Mutations in a helical minibinder against an archaeal PUA-like domain protein

Target sequence: MRRLLKEQFEAELPEDIRFYMGGKSRVYAYKSCEFDEIASHRGIYFGTIERDGLRLSIEGSFIAGKLAKKNVIELDEESFGRWMRGEDIEADVKGYCIVKHGSYFAGCGKGNGRVLRNFVPKDRRVID

Starting binder sequence: PERRGVKAALSASLSFALFLYAVFPDDMTPGERASFREIVRGLPRLDAIIDRADDLQYIADRTTYLMLRAYRIIEAVLKRQ

Modelled complex:
Amino acid sequence: MRRLLKEQFEAELPEDIRFYMGGKSRVYAYKSCEFDEIASHRGIYFGTIERDGLRLSIEGSFIAGKLAKKNVIELDEESFGRWMRGEDIEADVKGYCIVKHGSYFAGCGKGNGRVLRNFVPKDRRVID
Amino acid sequence: PERRGVKAALSASLSFALFLYAVFPDDMTPGERASFREIVRGLPRLDAIIDRADDLQYIADRTTYLMLRAYRIIEAVLKRQ
Repeated sequence: MRRLLKEQFEAELPEDIRFYMGGKSRVYAYKSCEFDEIASHRGIYFGTIERDGLRLSIEGSFIAGKLAKKNVIELDEESFGRWMRGEDIEADVKGYCIVKHGSYFAGCGKGNGRVLRNFVPKDRRVID
Repeated sequence: PERRGVKAALSASLSFALFLYAVFPDDMTPGERASFREIVRGLPRLDAIIDRADDLQYIADRTTYLMLRAYRIIEAVLKRQ
């Protein structure tokens, strides 16, 4: 996990964050606090390890995006709105890329150099 | 019917809120951290609440109210980023 974050995003998360594997190549992240016994699930879904790299969840993109030094694309307000509705975006990026607008991170896409494919799950998309 | 959807939504959001509380403590003000701790300590487990048929609606409404207060704190934190 930490290797892919460094390779794809040059992101170094605090060492006390723990990653573990769930089903279907899903990666979960957690950090202990005084409320561990209250939460029904202590971690968050962070991302999925695909054959071609790490695809971040929305929560994972927020966390990694705050620390990333590459492969983060800023969208203007209009393009970010389209992204949140599930649309692909024209962008000159290749590989997995974190999407943001100001302080709002909205997941991860995969670019081919012309188009950034949208992987925002259907249940997380804004409906018009 | 709505109870299962509410439980699932609350559980997922609580996990993220607790993660942010643990990982980025300086993103909250001291007042926000104190309020968040007080709110979370007042939450019973959702499964335990739902299994008590006699008080179910009141307990579900109270849990929803407390979680909404916690989410307002998280929303404020995220908005300042």

The target was an archaeal rRNA small subunit methyltransferase F RNA-binding PUA-like domain-containing protein. Its site combined helical residues (including I38, E59, F62, I63, K66 and R124), strand residues (A29, Y30 and I44) and loop residues such as I17 and the stretch from K31 to F35. The binder had 81 residues in three helices, and the starting design, which served as the first lead, could not be placed reliably on the target. All structures and outcomes here were computed from predicted complexes and their interfaces, and none was measured.

Trial 1. V40I, in binder helix 2, left predicted binding essentially unchanged. Isoleucine added one carbon to a branched, nonpolar side chain, but the binder had no dependable pose with either residue. The starting design remained the current lead.

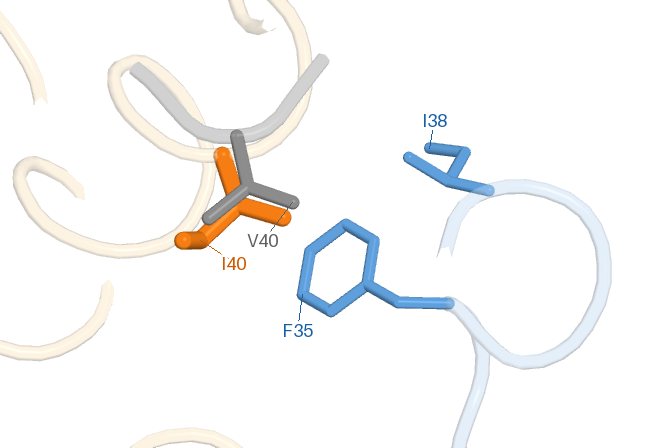
V40I near target F35 and I38, with the old side chain in gray, the new one in orange and target residues in blue. Throughout, dashed lines are the polar contacts of just the one model drawn; some don't hold up in repeat predictions, and the text doesn't count them.

Trial 2. L20K, in helix 1, ranked about level with the current lead and was not kept. A hydrophobic side chain became a flexible, positive one, but with both placements uncertain, this said little about what the position preferred.

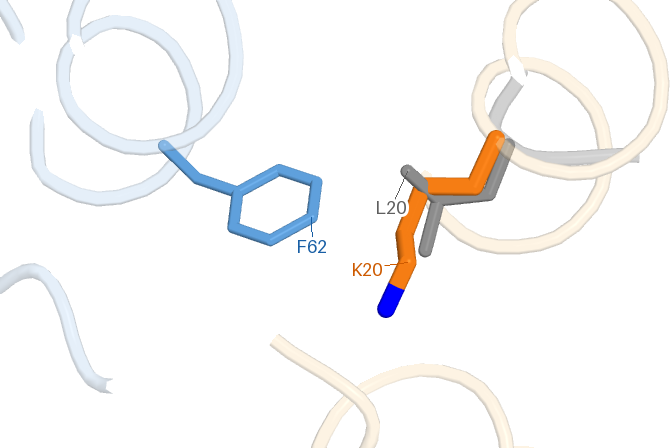
L20K beside target F62.

Trial 3. F19S in helix 1 and R37E in helix 2 together reduced predicted binding. One removed an aromatic ring and the other reversed a charge. There were no trustworthy contacts to compare, and the loss could not be assigned to either mutation alone.

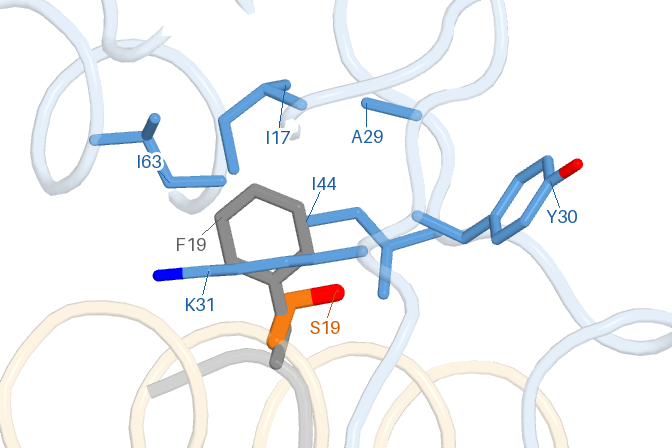
F19S with target I17, A29, Y30, K31, I44 and I63.

Trial 4. R37K made no appreciable difference to the ranking. Lysine preserved the positive charge on helix 2 while giving up the flat guanidinium group. The docking stayed unresolved, and R37 was retained.

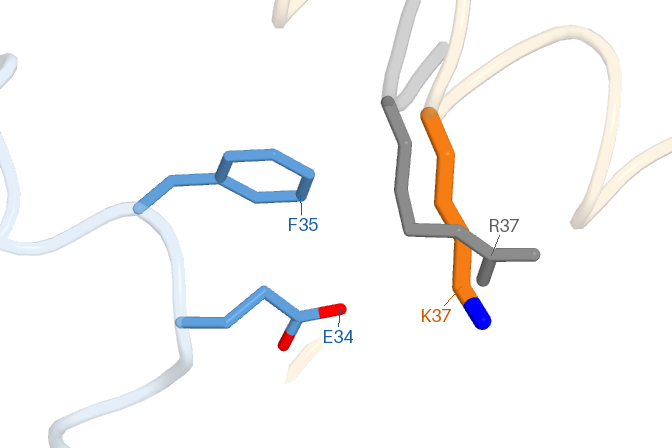
R37K near target E34 and F35.

Trial 5. V40T gave a poorer predicted binder and was dropped. Threonine has nearly the shape of valine, with a hydroxyl replacing a methyl. Since isoleucine had been tolerated, position 40 may have preferred a nonpolar side chain, although no settled pose supported that inference.

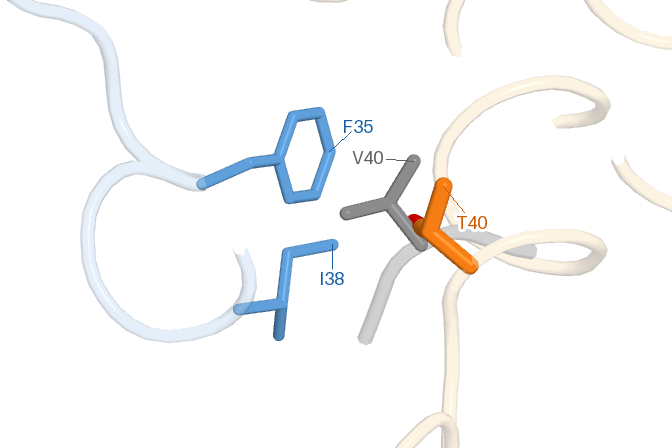
V40T near target F35 and I38.

Trial 6. L78W, in helix 3, was predicted to bind about as well as the current lead. This variant did adopt a defined pose, with the indole against target F62, K66 and F105. Those plausible contacts brought no advantage in rank, and the mutation was not carried forward.

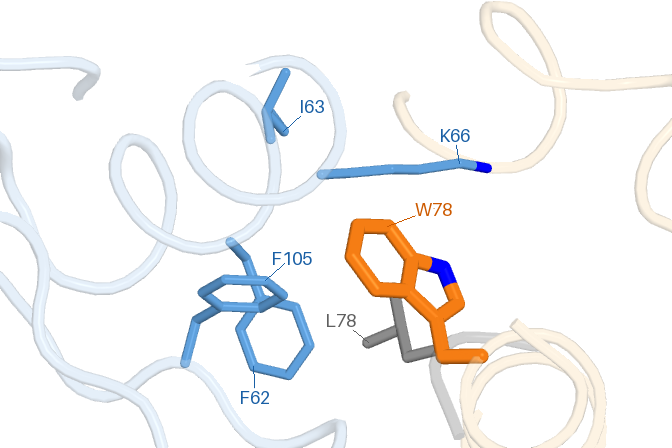
L78W with target F62, I63, K66 and F105, the old binder laid onto the new pose.

Trial 7. With Y21W, in helix 1, predicted binding was about the same. The tyrosine had no assignable partners, whereas the tryptophan rested on target loop residues C33 and F35. The larger ring apparently fitted there without clear benefit, so Y21 stayed.

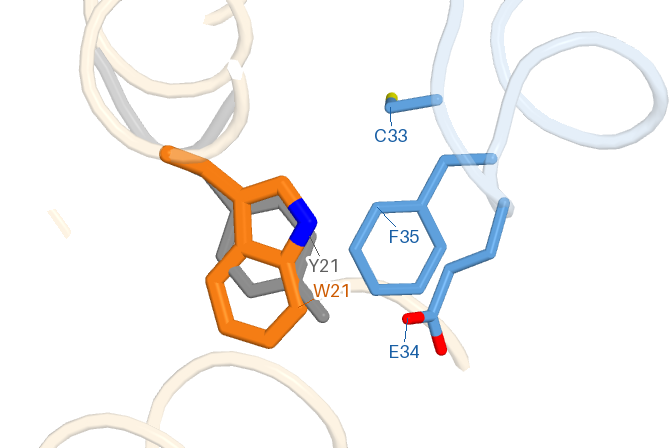
Y21W beside target C33, E34 and F35.

Trial 8. A22I, in helix 1, ranked lower. Isoleucine is bulkier than alanine and less favorable in a helix, and either property could have mattered. Neither design docked convincingly, so contacts could not decide between these explanations.

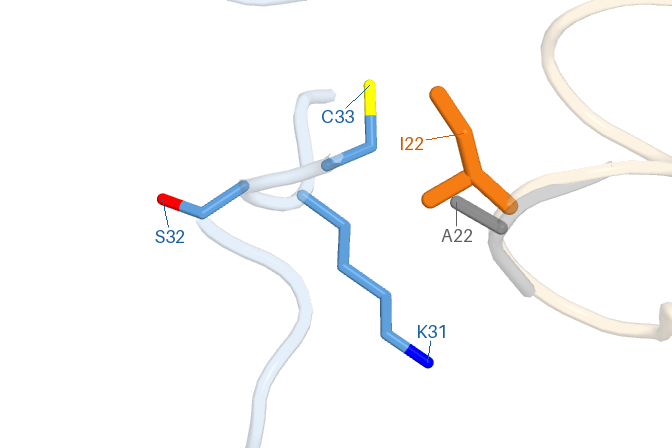
A22I near target K31, S32 and C33.

Trial 9. F19A was predicted to bind worse. The pose remained uncertain, but this time the loss of the ring was tested alone. Together with the serine variant in trial 3, it suggested that a small side chain was inadequate at binder position 19.

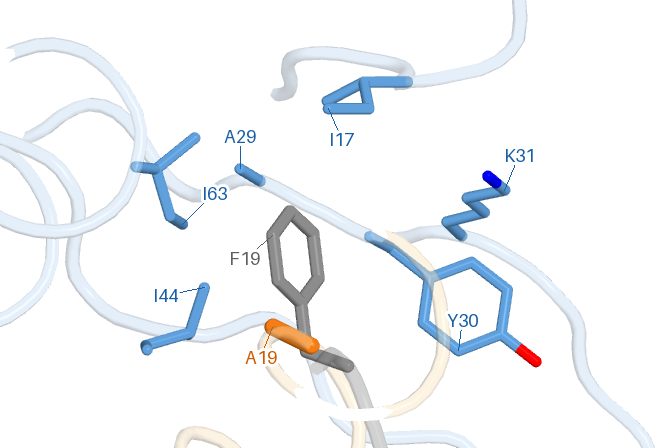
F19A with target I17, A29, Y30, K31, I44 and I63.

Trial 10. S15W, in helix 1, left the ranking much as it was. Replacing a small hydroxyl side chain with a large indole added considerable nonpolar surface, yet produced no well-defined complex. The serine was retained.

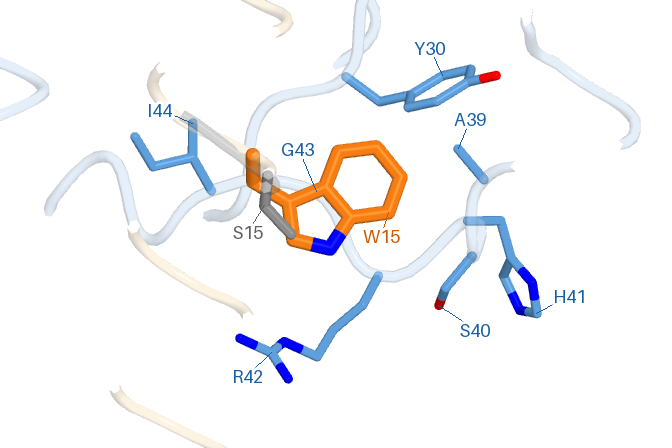
S15W near target Y30 and the segment from A39 to I44.

Trial 11. Q81L neither improved nor reduced predicted binding appreciably, and was set aside. It made the binder's C-terminal loop residue hydrophobic without settling the pose. Chain ends are often mobile, which may explain the indifference.

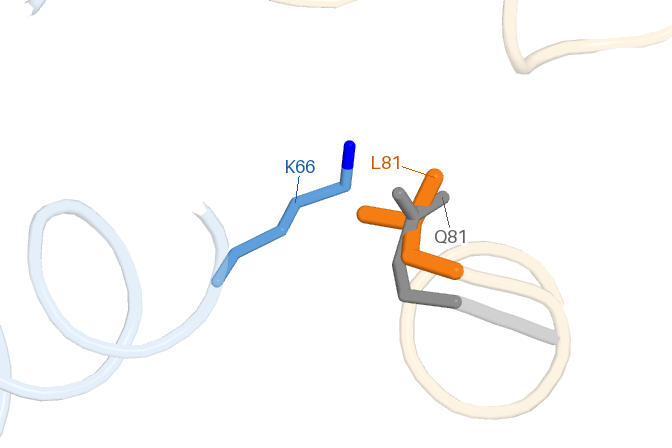
Q81L near target K66, with the old binder superposed on the new pose.

Trial 12. D61N, in helix 3, ranked alongside the current lead and did not replace it. The amide removed a negative charge at almost constant size. No contacts could be assigned reliably before or after.

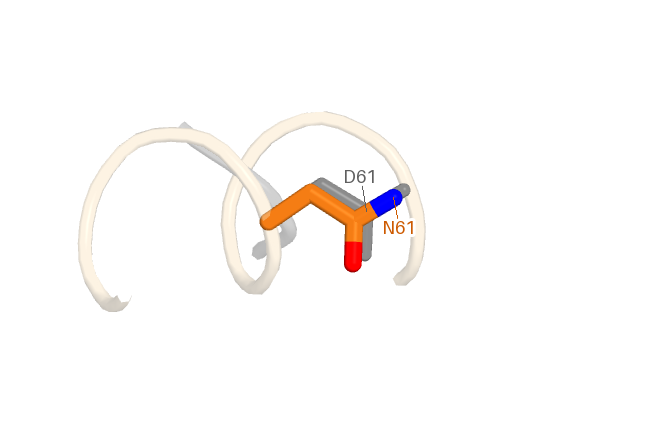
D61N with the old binder laid onto the new pose and no target residue close enough to draw.

Trial 13. V23Y in helix 1, combined with Q81M at the C terminus, left predicted binding about unchanged. The variant took up a defined pose in which Y23 lay against target P14, I17 and I63, while M81 only grazed target K66. Although the ring reached a nonpolar patch, the pair offered no net gain and was not kept.

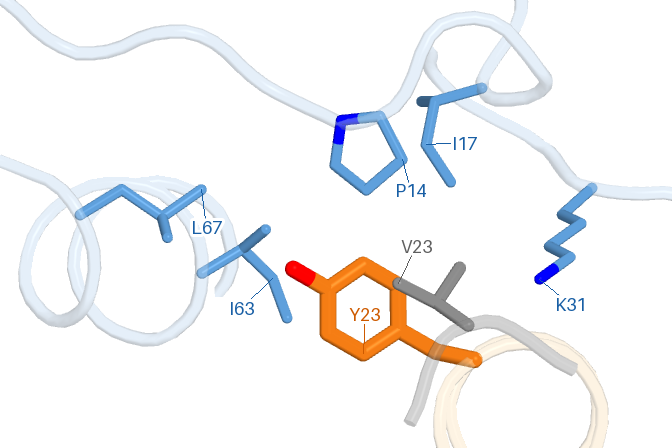
V23Y with target P14, I17, K31, I63 and L67.

Trial 14. A12R, in helix 1, improved predicted binding and became the current lead. The previously unplaced binder now had a defined pose, with R12 lying against target E59 and R124 and forming a salt bridge to E59. Pairing with a carboxylate, which alanine cannot do, probably helped to locate the helix and seemed to outweigh the nearby positive charge of target R124.

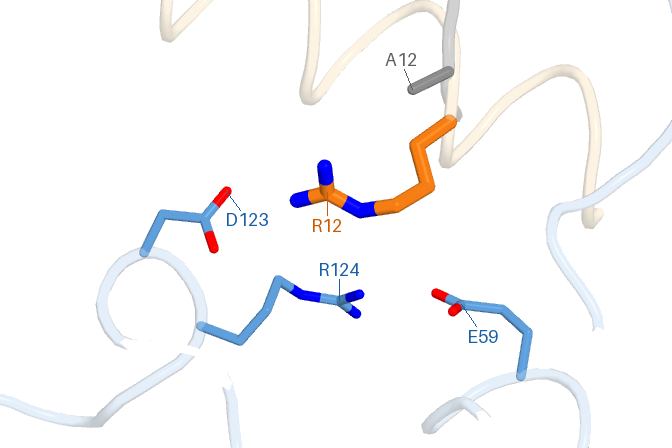
A12R with target E59, D123 and R124.

Trial 15. R12W with F19V ranked lower than the current lead, and both were discarded. The binder moved to a different pose. W12 met target I58, M84, A106 and R124 and hydrogen-bonded to the R124 backbone, but the salt bridge to E59 was gone. Binder F19 had nestled among target I17, A29, Y30, I44 and I63, whereas the smaller V19 touched E59, F62 and I63. Losing the charge pair, the ring or both could have caused the decline.

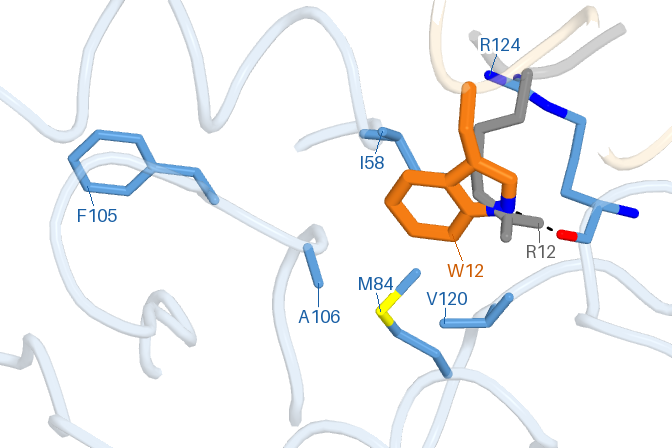
R12W with target I58, M84, F105, A106, V120 and R124, the old binder overlaid on the new pose.

Trial 16. P25E, at the end of helix 1, gave a far better predicted binder and joined R12 in the current lead. Its own contacts did not explain this: proline had no consistent target partner, and glutamate merely came near the like charge of target E34. Elsewhere, binder A22 gained contact with target C33, binder I74 met target F62, and binder E75 hydrogen-bonded to target S103. The salt bridges from binder R12 to target E59 and from binder D27 to target K66 were lost, as was the contact of binder L78 with target F62. Removing the proline may have relaxed the helix end and let the binder seat better.

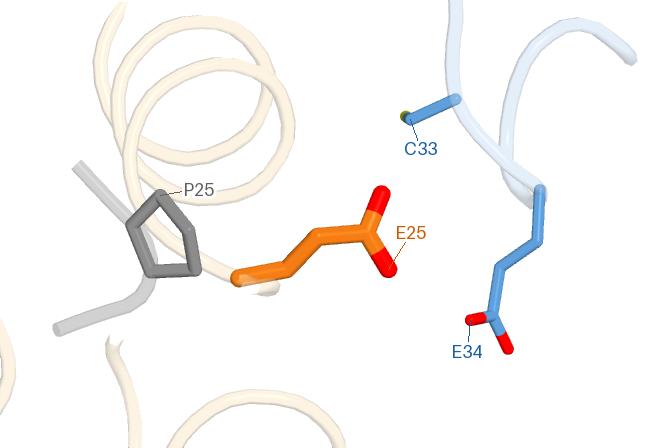
P25E near target C33 and E34.

Trial 17. P44A in helix 2 and L78R in helix 3 greatly improved predicted binding, and both entered the current lead. L78 had simply leaned on target K66. R78 kept that contact and added hydrogen bonds to the backbone of target F62 and I63, a role well suited to a guanidinium group. Binder R12 also regained its salt bridge with target E59. Binder position 44 only brushed target I38 before and after, but replacing a proline could have steadied helix 2. Neither mutation was tested alone, so the credit could not be divided.

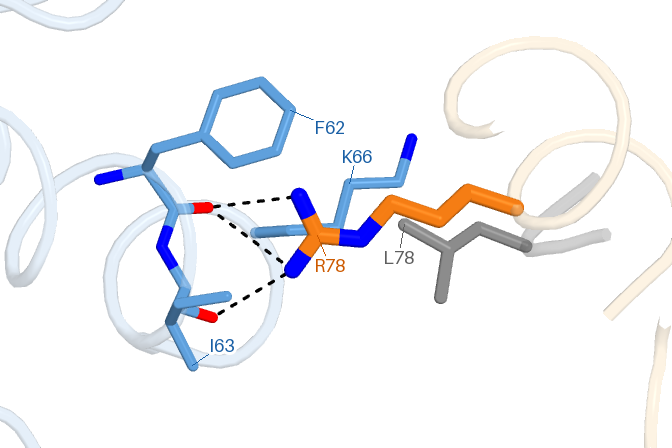
L78R with target F62, I63 and K66.

Trial 18. R12K and F16H, both in helix 1, sharply reduced predicted binding and were rejected. In the current lead, R12 paired with target E59, while F16 sat against target I44, E59, F62 and I63. The variant no longer had a reliable pose. Lysine kept the charge with less reach and fewer hydrogen-bonding options, and histidine offered a smaller, more polar ring to a mostly hydrophobic patch. Either or both may have been responsible.

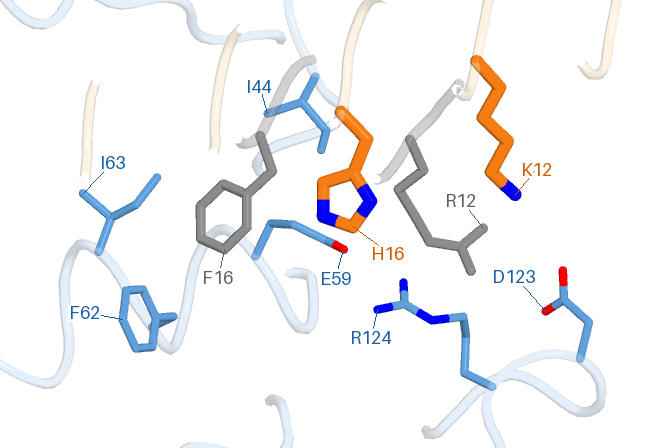
F16H and R12K with target I44, E59, F62, I63, D123 and R124.

Trial 19. L18I, in helix 1, ranked about the same as the current lead. Leucine contacted target F35, I38 and A39, and isoleucine kept F35 and A39 while losing I38. This patch appeared to accept either aliphatic shape, and L18 was retained.

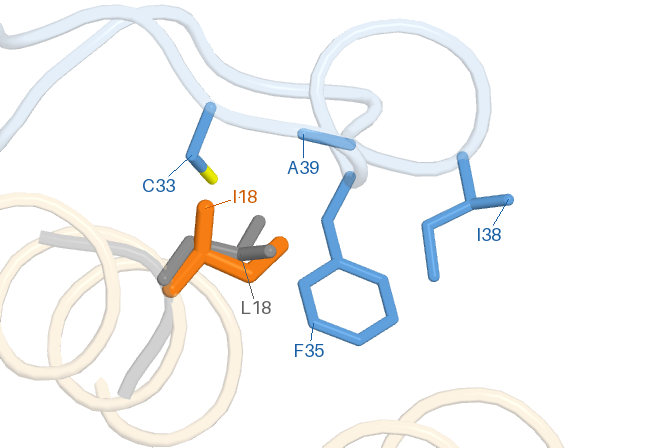
L18I with target C33, F35, I38 and A39.

The best design overall came from trial 17 and carried A12R, P25E, P44A and L78R. It ranked far higher than the start and had a well-defined predicted interface.

Final binder sequence: PERRGVKAALSRSLSFALFLYAVFEDDMTPGERASFREIVRGLARLDAIIDRADDLQYIADRTTYLMLRAYRIIEAVRKRQ

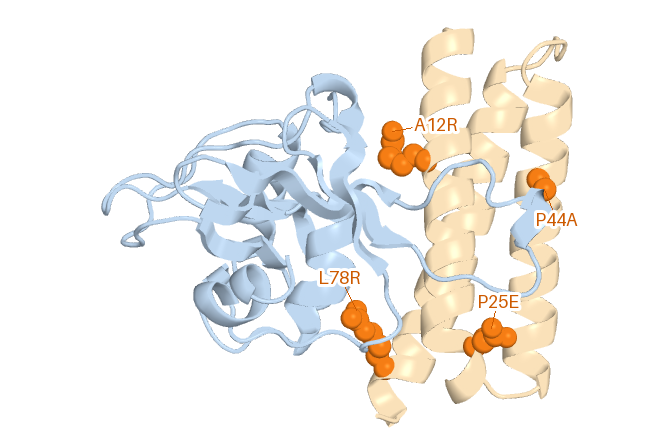
The whole final complex, with the target in pale blue, the binder in pale orange and side chains that differ from the start as orange spheres.

For this target, the predictions favored a hydrophobic face on binder helix 1. At its center were F16, against target I44, F62 and I63, and F19, against target I17, A29, Y30, I44 and I63. Aliphatic binder residues L14, L18, L20 and V23 extended that face. Binder Y21 lay along target C33 to F35 and hydrogen-bonded to E34, while the small binder A22 made a backbone hydrogen bond to target K31. The other helices covered the target's aromatic rings, with binder R37 and V40 on target F35, and binder Y71 and I74 on target F62. Several of these roles rested on modelled contacts alone.

Around that core, the predictions favored arginine at binder position 12 to pair with target E59, and glutamate over proline at 25. They also favored arginine at 78, reaching the target backbone, in combination with alanine in place of proline at 44. They argued against shrinking binder F19, putting isoleucine at 22 or polar threonine at 40, and exchanging R12 and F16 together for lysine and histidine. Simply adding tryptophan bulk at binder positions 15, 21 or 78 brought no predicted gain in the starting design.